Fitting a nanobody to a bacterial coil-containing protein

The surface this nanobody covers is mostly helical, a patch where acidic side chains lie among leucine, alanine and aromatic rings. It belongs to a coil-containing protein from Pseudomonadota. All structures and binding outcomes here come from computation, not experiment.

Target: MDERLQKQRAVTEKLILEAASKIEGSTGFTEHKEFIVRNELGLALDALADYGKHCEVNADYWHLLKKAAEVMGLKEQVKEFRRKRQLARASAIQPGIQPDEPASGGSAG

Starting nanobody: DVQLVESGGGLVQPGGSLRLSCAASESTFSSYSRAWYRQGPGEQRELVAVIRSSGSTYYADSVKGRFTISRDNAKNMVYLLMSNLRPEDTAVYYCNRLFRGPWGQGTQVTVSS

Predicted starting complex, target first:
Amino acid sequence: MDERLQKQRAVTEKLILEAASKIEGSTGFTEHKEFIVRNELGLALDALADYGKHCEVNADYWHLLKKAAEVMGLKEQVKEFRRKRQLARASAIQPGIQPDEPASGGSAG
Amino acid sequence: DVQLVESGGGLVQPGGSLRLSCAASESTFSSYSRAWYRQGPGEQRELVAVIRSSGSTYYADSVKGRFTISRDNAKNMVYLLMSNLRPEDTAVYYCNRLFRGPWGQGTQVTVSS
């Protein structure tokens, strides 16, 4: 038995469950739990990513999915989740709170 | 709302082929992973195949090498090409996404020995 692989699976599962905890209380989302019970951590990750595309989630959510993808060696998903994280960070500082978009000098009020 | 219309099922002999189609009405079709599920008589609904927005795929062990999932984002269509069908593939087939929305009516596939 490879203790390193067991550790990697445990870390992946913990990251997935932590991401899932950020959306607990959302209506009816349990699809990832079915995949975790079946030891299909890749499908659990896929279900959580689809949730994040459907519902608004923050950068911390995408960061957890990115970390899980890194531990699993899923290079293309790491790229995708990094991009989603950056987009979520940009949206959190959205200029829409500026009172005037032209060069009027950023009145905060 | 999402509407899902499955089609292409029917009666087929063992070893035969069918191509299932799924029309989805949602404007964000290309953003999601798409999936086929099936439910046999007296069984729970099970995941059969997934195609991700990236184009990469997953197949349940019971169908690997026999089924092919594909998608056409321009038409909002998902397909399941089923080859070398067996009686145990008899089921109602449903499409959905992995973050599941409301189910459609499904399409019946019957493989008679």
């Amino acid at each position: 038995m490879d203790e390193r692989l067991q550790k990697q699976r445990a870390v992946t599962e913990k990251l997935i469950l932590e991401a899932a905890s950020k959306i607990e209380g959302s209506t009816g989302f349990t699809e990832h739990k079915e995949f975790i019970v079946r030891n299909e951590l890749g499908l659990a990750l896929d279900a959580l990513a689809d949730y994040g595309k459907h519902c608004e989630v923050n950068a911390d959510y995408w960061h957890l999915l990115k970390k899980a993808a890194e531990v699993m060696g899923l290079k293309e998903q790491v790229k995708e989740f990094r991009r989603k994280r950056q987009l979520a960070r940009a949206s959190a500082i959205q200029p829409g709170i500026q009172p005037d978009e032209p060069a009027s000098g950023g009145s905060a009020g | 709302d999402v509407q899902l219309v499955e089609s292409g099922g029917g009666l087929v002999q063992p070893g035969g082929s069918l191509r299932l189609s799924c029309a989805a009405s949602e404007s964000t079709f290309s953003s999601y992973s798409r999936a086929w599920y099936r439910q046999g008589p007296g069984e729970q609904r099970e995941l059969v195949a997934v195609i991700r927005s990236s184009g990469s795929t997953y197949y349940a062990d019971s169908v690997k090498g026999r089924f092919t999932i594909s998608r056409d984002n321009a038409k909002n269509m998902v397909y399941l090409l089923m080859s070398n069908l067996r009686p145990e593939d008899t089921a109602v087939y449903y499409c959905n996404r992995l973050f599941r929305g409301p189910w459609g009516q499904g399409t019946q596939v019957t493989v008679s020995s």

Residues are numbered sequentially along each chain, not by an antibody scheme. Each mutant is built on and compared with the baseline, the best design so far.

What happens when Ser31Leu, Ser33Ala and Arg100Ala come together? In CDR1, Ser31 hydrogen-bonds through its backbone to the target's Lys53, and Ser33 bonds to its Asp50. In CDR3, Arg100 forms salt bridges with the target's Glu31 and Glu34. The trio is predicted to destabilize the complex and is dropped. No reliable binding geometry emerges, perhaps because alanines cannot pair with those acids.

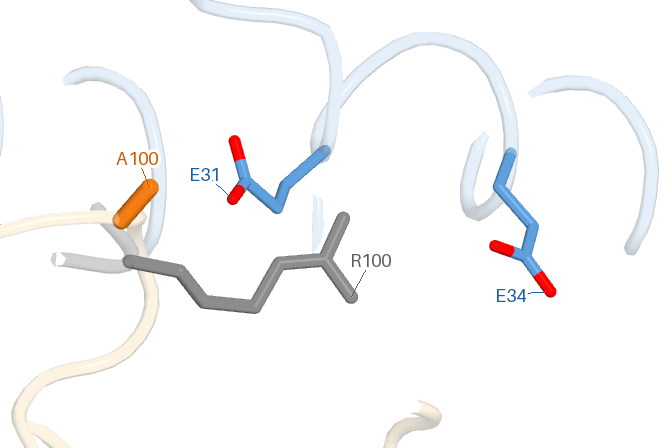
Arg100Ala near Glu31 and Glu34, with the old side chain gray, the new one orange and target residues blue. These views use one predicted model apiece and draw its polar contacts as dashes; the text follows the consensus of the predictions, so the two can differ.

How about Ser53Lys with Phe99Leu? Ser53, in CDR2, grazes the target's Lys53 and Glu80, while Phe99, in CDR3, lies against its Phe29, Asp50, Tyr51 and His54. Predicted to destabilize the complex, this mutant is set aside. Its placement is uncertain, and either substitution could be responsible.

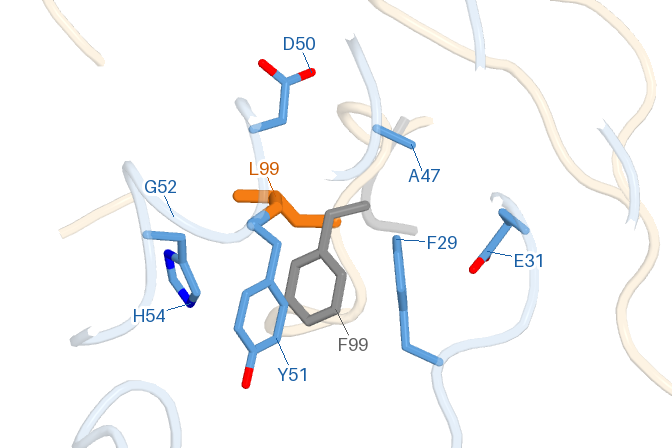
Phe99Leu among target residues including Phe29, Tyr51 and His54.

What do Tyr32Phe and Tyr58Trp do? Tyr32, in CDR1, touches the target's Asp50, Lys53 and His54, hydrogen-bonding to the histidine. Tyr58, in CDR2, rests on the target's Leu43. The pair is predicted to stabilize the complex and becomes the baseline. Phe32 keeps only the Asp50 and His54 contacts, while the broader Trp58 reaches the target's Glu40 as well as Leu43, plausibly burying more surface.

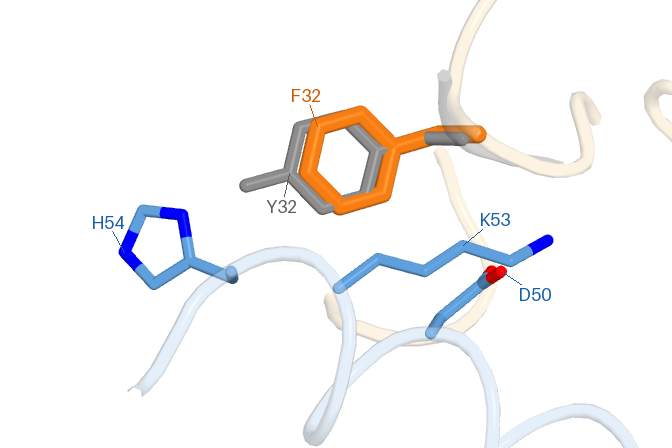
Tyr32Phe beside the target's Asp50, Lys53 and His54.

Where do Ser53Ala and Phe99Gly lead? Ser53 sits at the fringe of the interface, and Phe99 among the target's rings. This mutant is predicted to destabilize the complex sharply and is discarded. It finds no dependable fit, and glycine probably leaves a hollow and loosens the loop.

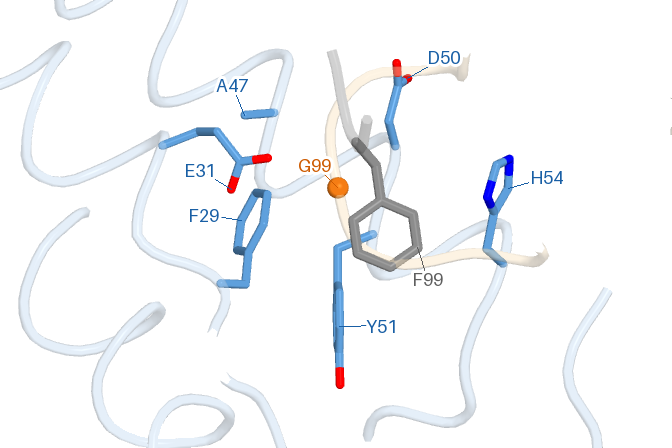
Phe99Gly near the target's Phe29, Tyr51 and His54.

Does reversing one substitution, with Phe32Tyr, matter? Phe32 leans on the target's Asp50 and His54. Predicted stability hardly moves, so phenylalanine stays. The hydrogen bond to His54 returns without evident benefit, which points to Trp58 as the source of the earlier gain.

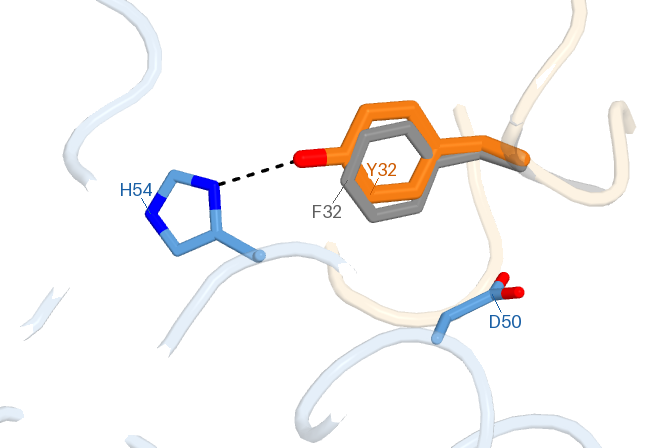
Phe32Tyr by the target's Asp50 and His54, with the old binder overlaid on the new pose.

What does Leu98Tyr bring to CDR3? Leu98 nestles against the target's Phe35, Asp46 and Ala47. Tyrosine is predicted to destabilize the complex severely, and the baseline stands. The model cannot place the mutant convincingly, possibly because a rigid ring suits this niche poorly.

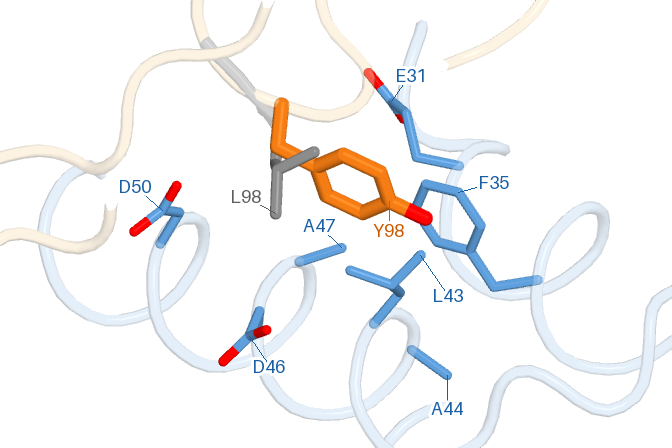
Leu98Tyr overlaid on the earlier pose, near the target's Phe35, Asp46 and Ala47.

And Trp58Tyr with Leu98His? Trp58 covers the target's Glu40 and Leu43, and Leu98 occupies the niche by its Ala47. Together they are predicted to destabilize the complex greatly, so neither is kept. No trustworthy arrangement appears. Losing tryptophan and putting a polar ring in a greasy spot may both contribute.

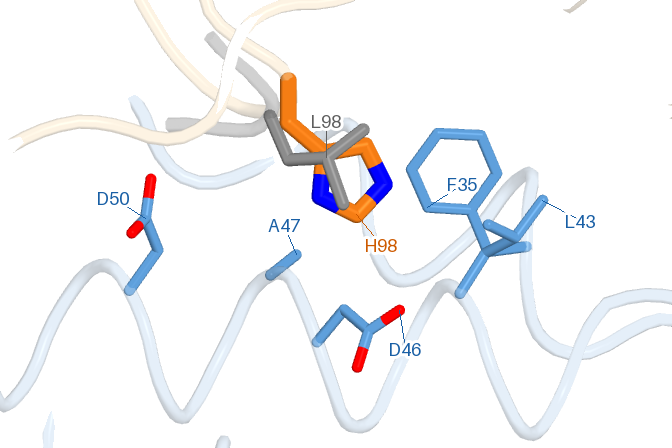
Leu98His near the target's Phe35, Asp46 and Ala47.

How do Phe32His and Phe99Asn fare? Both phenylalanines touch the target's Asp50 and His54, and Phe99 also meets its Phe29 and Tyr51. The swap is predicted to destabilize the complex heavily and is abandoned. Its geometry is unresolved, but polar replacements would give up hydrophobic contact at both sites.

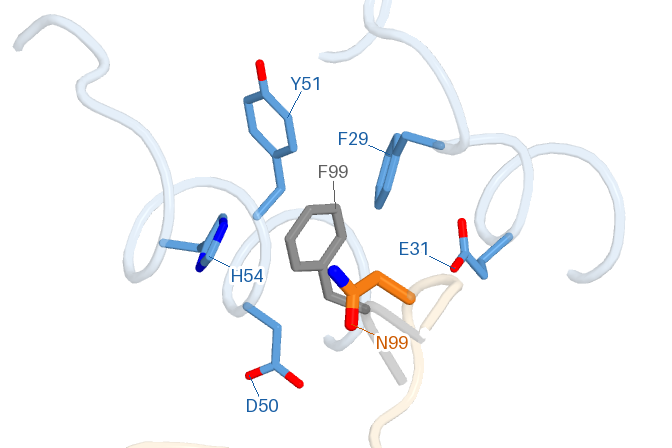
Phe99Asn overlaid on the earlier pose, near the target's Phe29, Tyr51 and His54.

What about Phe99Leu alone? Phe99 still sits against the target's Phe29, Asp50, Tyr51 and His54. Leucine is predicted to stabilize the complex, giving a new baseline. It trades His54 for the target's Glu31 and Ala47, while framework Leu47 loses touch with the target's Leu43. A flexible hydrophobic side chain may settle here more easily than a ring. The earlier loss with Leu99 may therefore reflect Ser53Lys, though that background also differed.

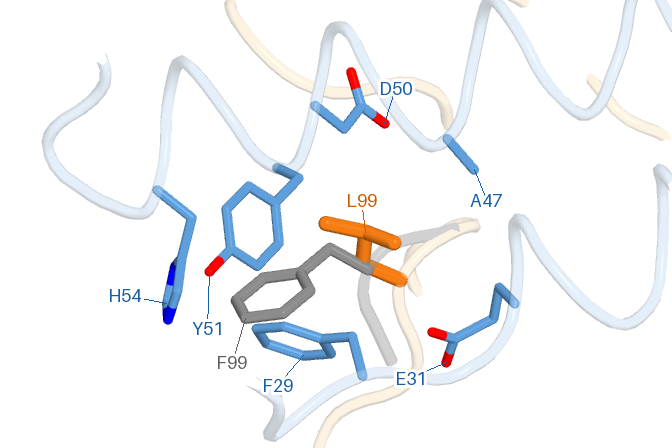
Phe99Leu among the target's Phe29, Glu31, Ala47, Asp50, Tyr51 and His54.

What follows from Phe32Arg? Phe32 now contacts the target's Asp50, Lys53 and His54. Arginine is predicted to destabilize the complex substantially and is not retained. With no credible pose, the reason is a guess: it removes a ring and brings positive charge near that lysine.

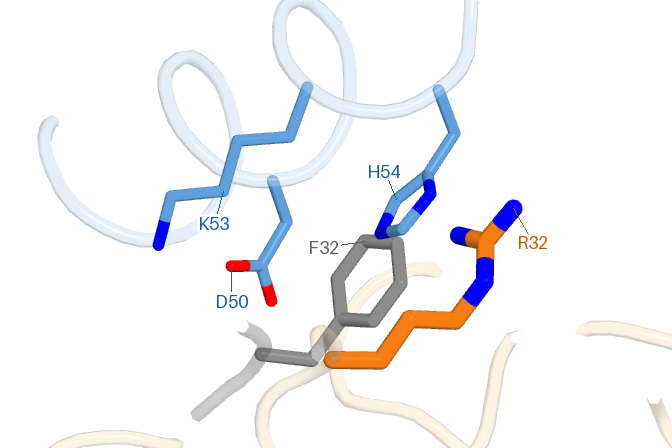
Phe32Arg beside the target's Asp50, Lys53 and His54.

Does Ser31Phe make a difference? Ser31 holds the target's Lys53 through its backbone. The complex is predicted to be about equally stable, so serine remains. The bond survives, as a backbone interaction can, and the ring adds no contact. Trp58 loses its contact and hydrogen bond with the target's Glu40, at no apparent net cost.

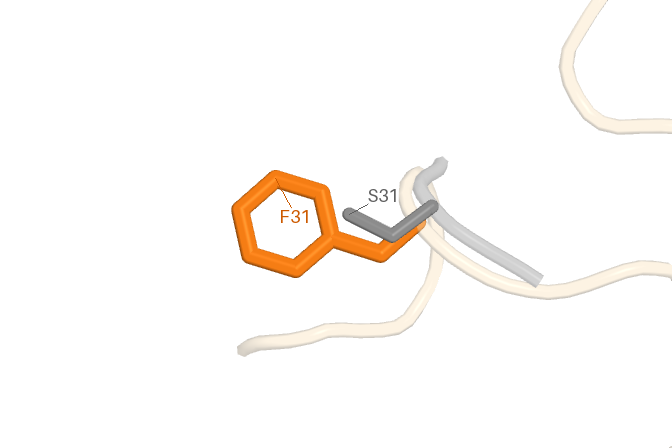
Ser31Phe, with no target residue close enough to draw.

What comes of combining Ser33Asn, Ser53Val and Leu98Ile? Ser33 bonds to the target's Asp50, Ser53 skims its Lys53, and Leu98 meets its Phe35, Asp46 and Ala47. These substitutions are predicted to stabilize the complex, and all join the baseline. Asn33 keeps the Asp50 bonds and adds one to the backbone of Asp46. Val53 stays peripheral, and Ile98 gives up Phe35. Leu47 regains the target's Leu43, while Leu99 shifts toward the target's His54, away from Glu31, Ala47 and Tyr51. The extra hydrogen bond is an appealing explanation, but no substitution can take sole credit.

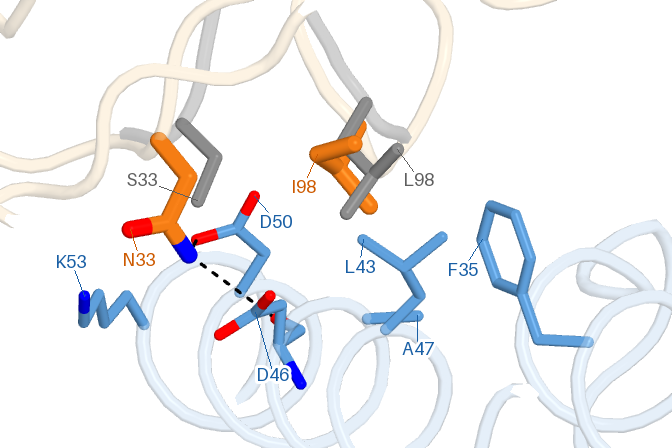
Leu98Ile and Ser33Asn near the target's Phe35, Asp46, Ala47 and Asp50.

What if Phe32Tyr and Trp58Tyr restore both original tyrosines? Phe32 touches the target's Asp50, Lys53 and His54, and Trp58 spans its Leu43 and Glu40, hydrogen-bonding to the latter. The reversal is predicted to destabilize the complex markedly, leaving the baseline in place. Tyr32 loses His54 and Tyr58 loses Glu40. Since Phe32Tyr was neutral earlier, tryptophan's removal is the likelier cause.

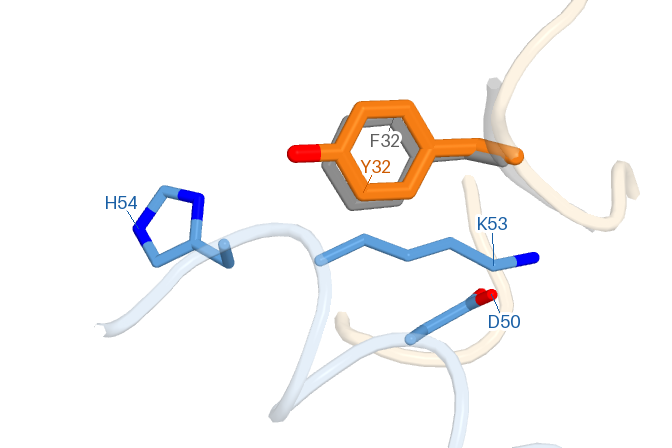
Phe32Tyr next to the target's Asp50, Lys53 and His54.

How does Asn33His play out? Asn33 bonds to the target's Asp50 and the backbone of its Asp46. Histidine is predicted to destabilize the complex strongly, so asparagine stays. The ring touches both aspartates but makes none of those hydrogen bonds, suggesting that precise polar geometry matters more here than contact alone.

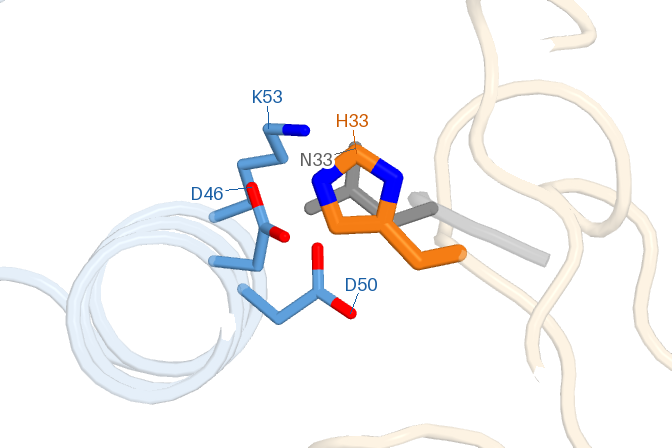
Asn33His by the target's Asp46, Asp50 and Lys53.

And Ser31Trp? Ser31 still offers just its backbone bond to the target's Lys53. This substitution is predicted to destabilize the complex by a wide margin and is rejected. No clear docking emerges. Phenylalanine was tolerated in an earlier baseline, so tryptophan may exceed the available room, but the contacts do not settle it.

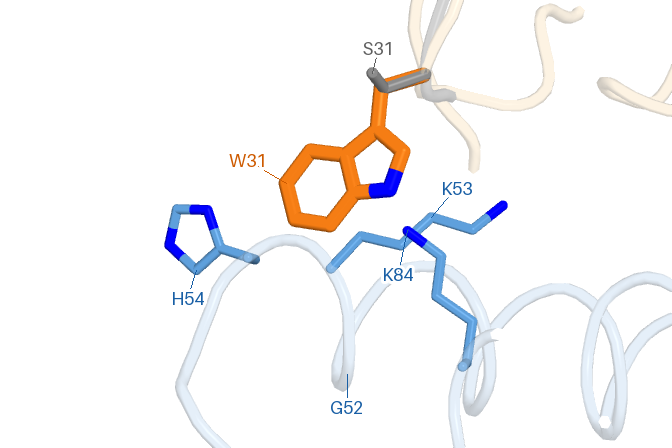
Ser31Trp overlaid on the earlier pose, near the target's Gly52, Lys53, His54 and Lys84.

What is the effect of Ser31Asn, Val50Ile and Leu99Tyr? Ser31 bonds to the target's Lys53, Val50 in CDR2 brushes its Leu43, and Leu99 meets its Phe29, Asp50 and His54. The set is predicted to destabilize the complex considerably and goes no further. Asn31 and Ile50 behave like their predecessors, and Tyr99 adds the target's Tyr51. However, Asn33 loses its bond to the target's Asp46 and Leu47 leaves its Leu43, so the bulkier ring may nudge the binder out of register.

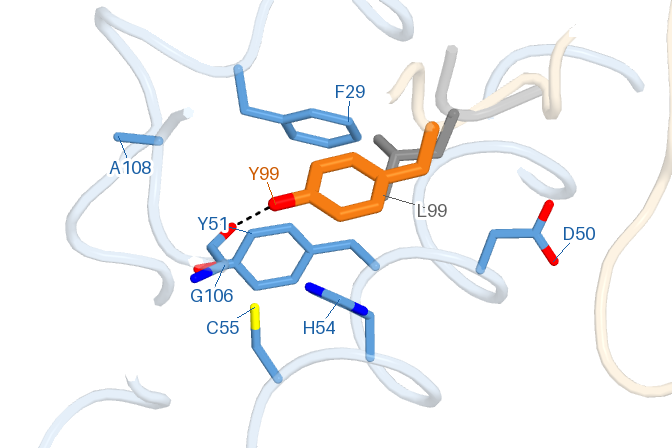
Leu99Tyr near the target's Phe29, Asp50, Tyr51 and His54.

Where does Leu99Val leave things? Leu99 lies against the target's Phe29, Asp50 and His54. Valine is predicted to destabilize the complex, and leucine is retained. Val99 gains the target's Ala47 and Tyr51 but loses His54, and Val50 replaces Leu47 against the target's Leu43. The shorter, more rigid side chain may fill the site less well.

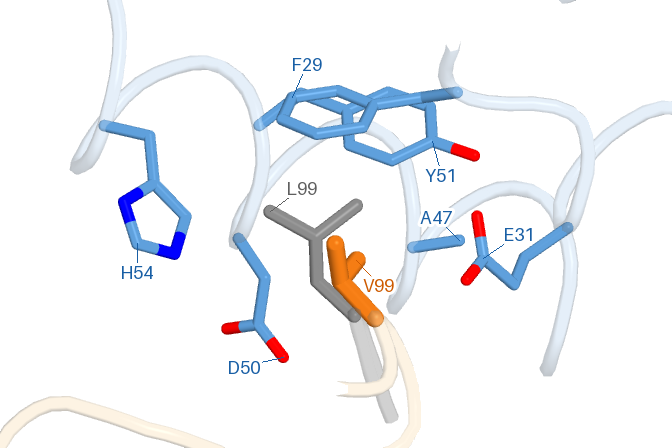
Leu99Val among the target's Phe29, Ala47, Asp50, Tyr51 and His54.

What do Phe32Gln, Asn33Glu and Arg52Lys do together? Phe32 and Asn33 both engage the target's Asp50, and Arg52, in CDR2, forms a salt bridge with its Asp46. The mutant is predicted to destabilize the complex drastically and is not adopted. Its position cannot be pinned down. Glutamate beside two aspartates is a plausible problem, though the lost ring and altered salt bridge could also matter.

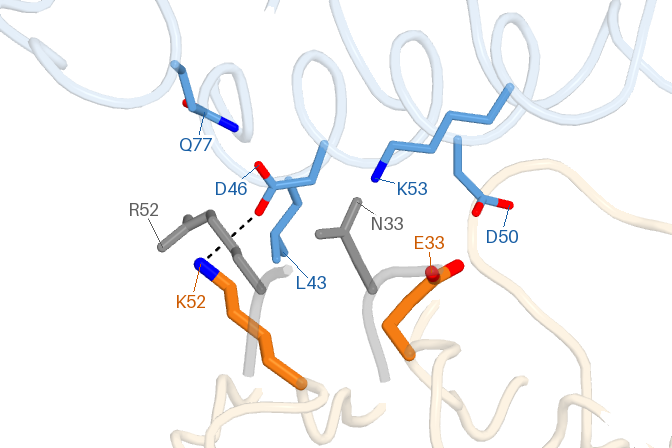
Asn33Glu and Arg52Lys near the target's Asp46, Asp50 and Lys53.

The best design overall carries Tyr32Phe, Ser33Asn, Ser53Val, Tyr58Trp, Leu98Ile and Phe99Leu. It is predicted to form a far more stable complex than the starting nanobody, with a confidently modelled interface.

Final nanobody: DVQLVESGGGLVQPGGSLRLSCAASESTFSSFNRAWYRQGPGEQRELVAVIRVSGSTWYADSVKGRFTISRDNAKNMVYLLMSNLRPEDTAVYYCNRILRGPWGQGTQVTVSS

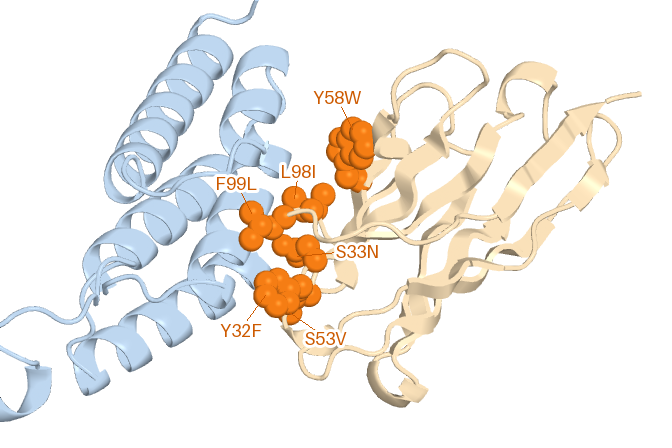
The final complex, with the target pale blue, the binder pale orange and substituted side chains as orange spheres.

The predictions favor a binder that answers this target's acids with well-placed polar groups: Asn33 for Asp50 and the Asp46 backbone, Arg52 for Asp46, and Arg100 for Glu31 and Glu34, although neither arginine is tested alone. Around these, they favor phenylalanine or perhaps tyrosine at binder position 32, tryptophan at 58 over the target's Glu40 and Leu43, leucine or isoleucine at 98 by its Ala47, and leucine at 99 against its Phe29. The binder's Leu47 covers the target's Phe35, while position 31 contributes through its backbone. They argue against tryptophan at 31, arginine at 32, histidine at 33, rings at 98, and trimming 99 below the size of leucine.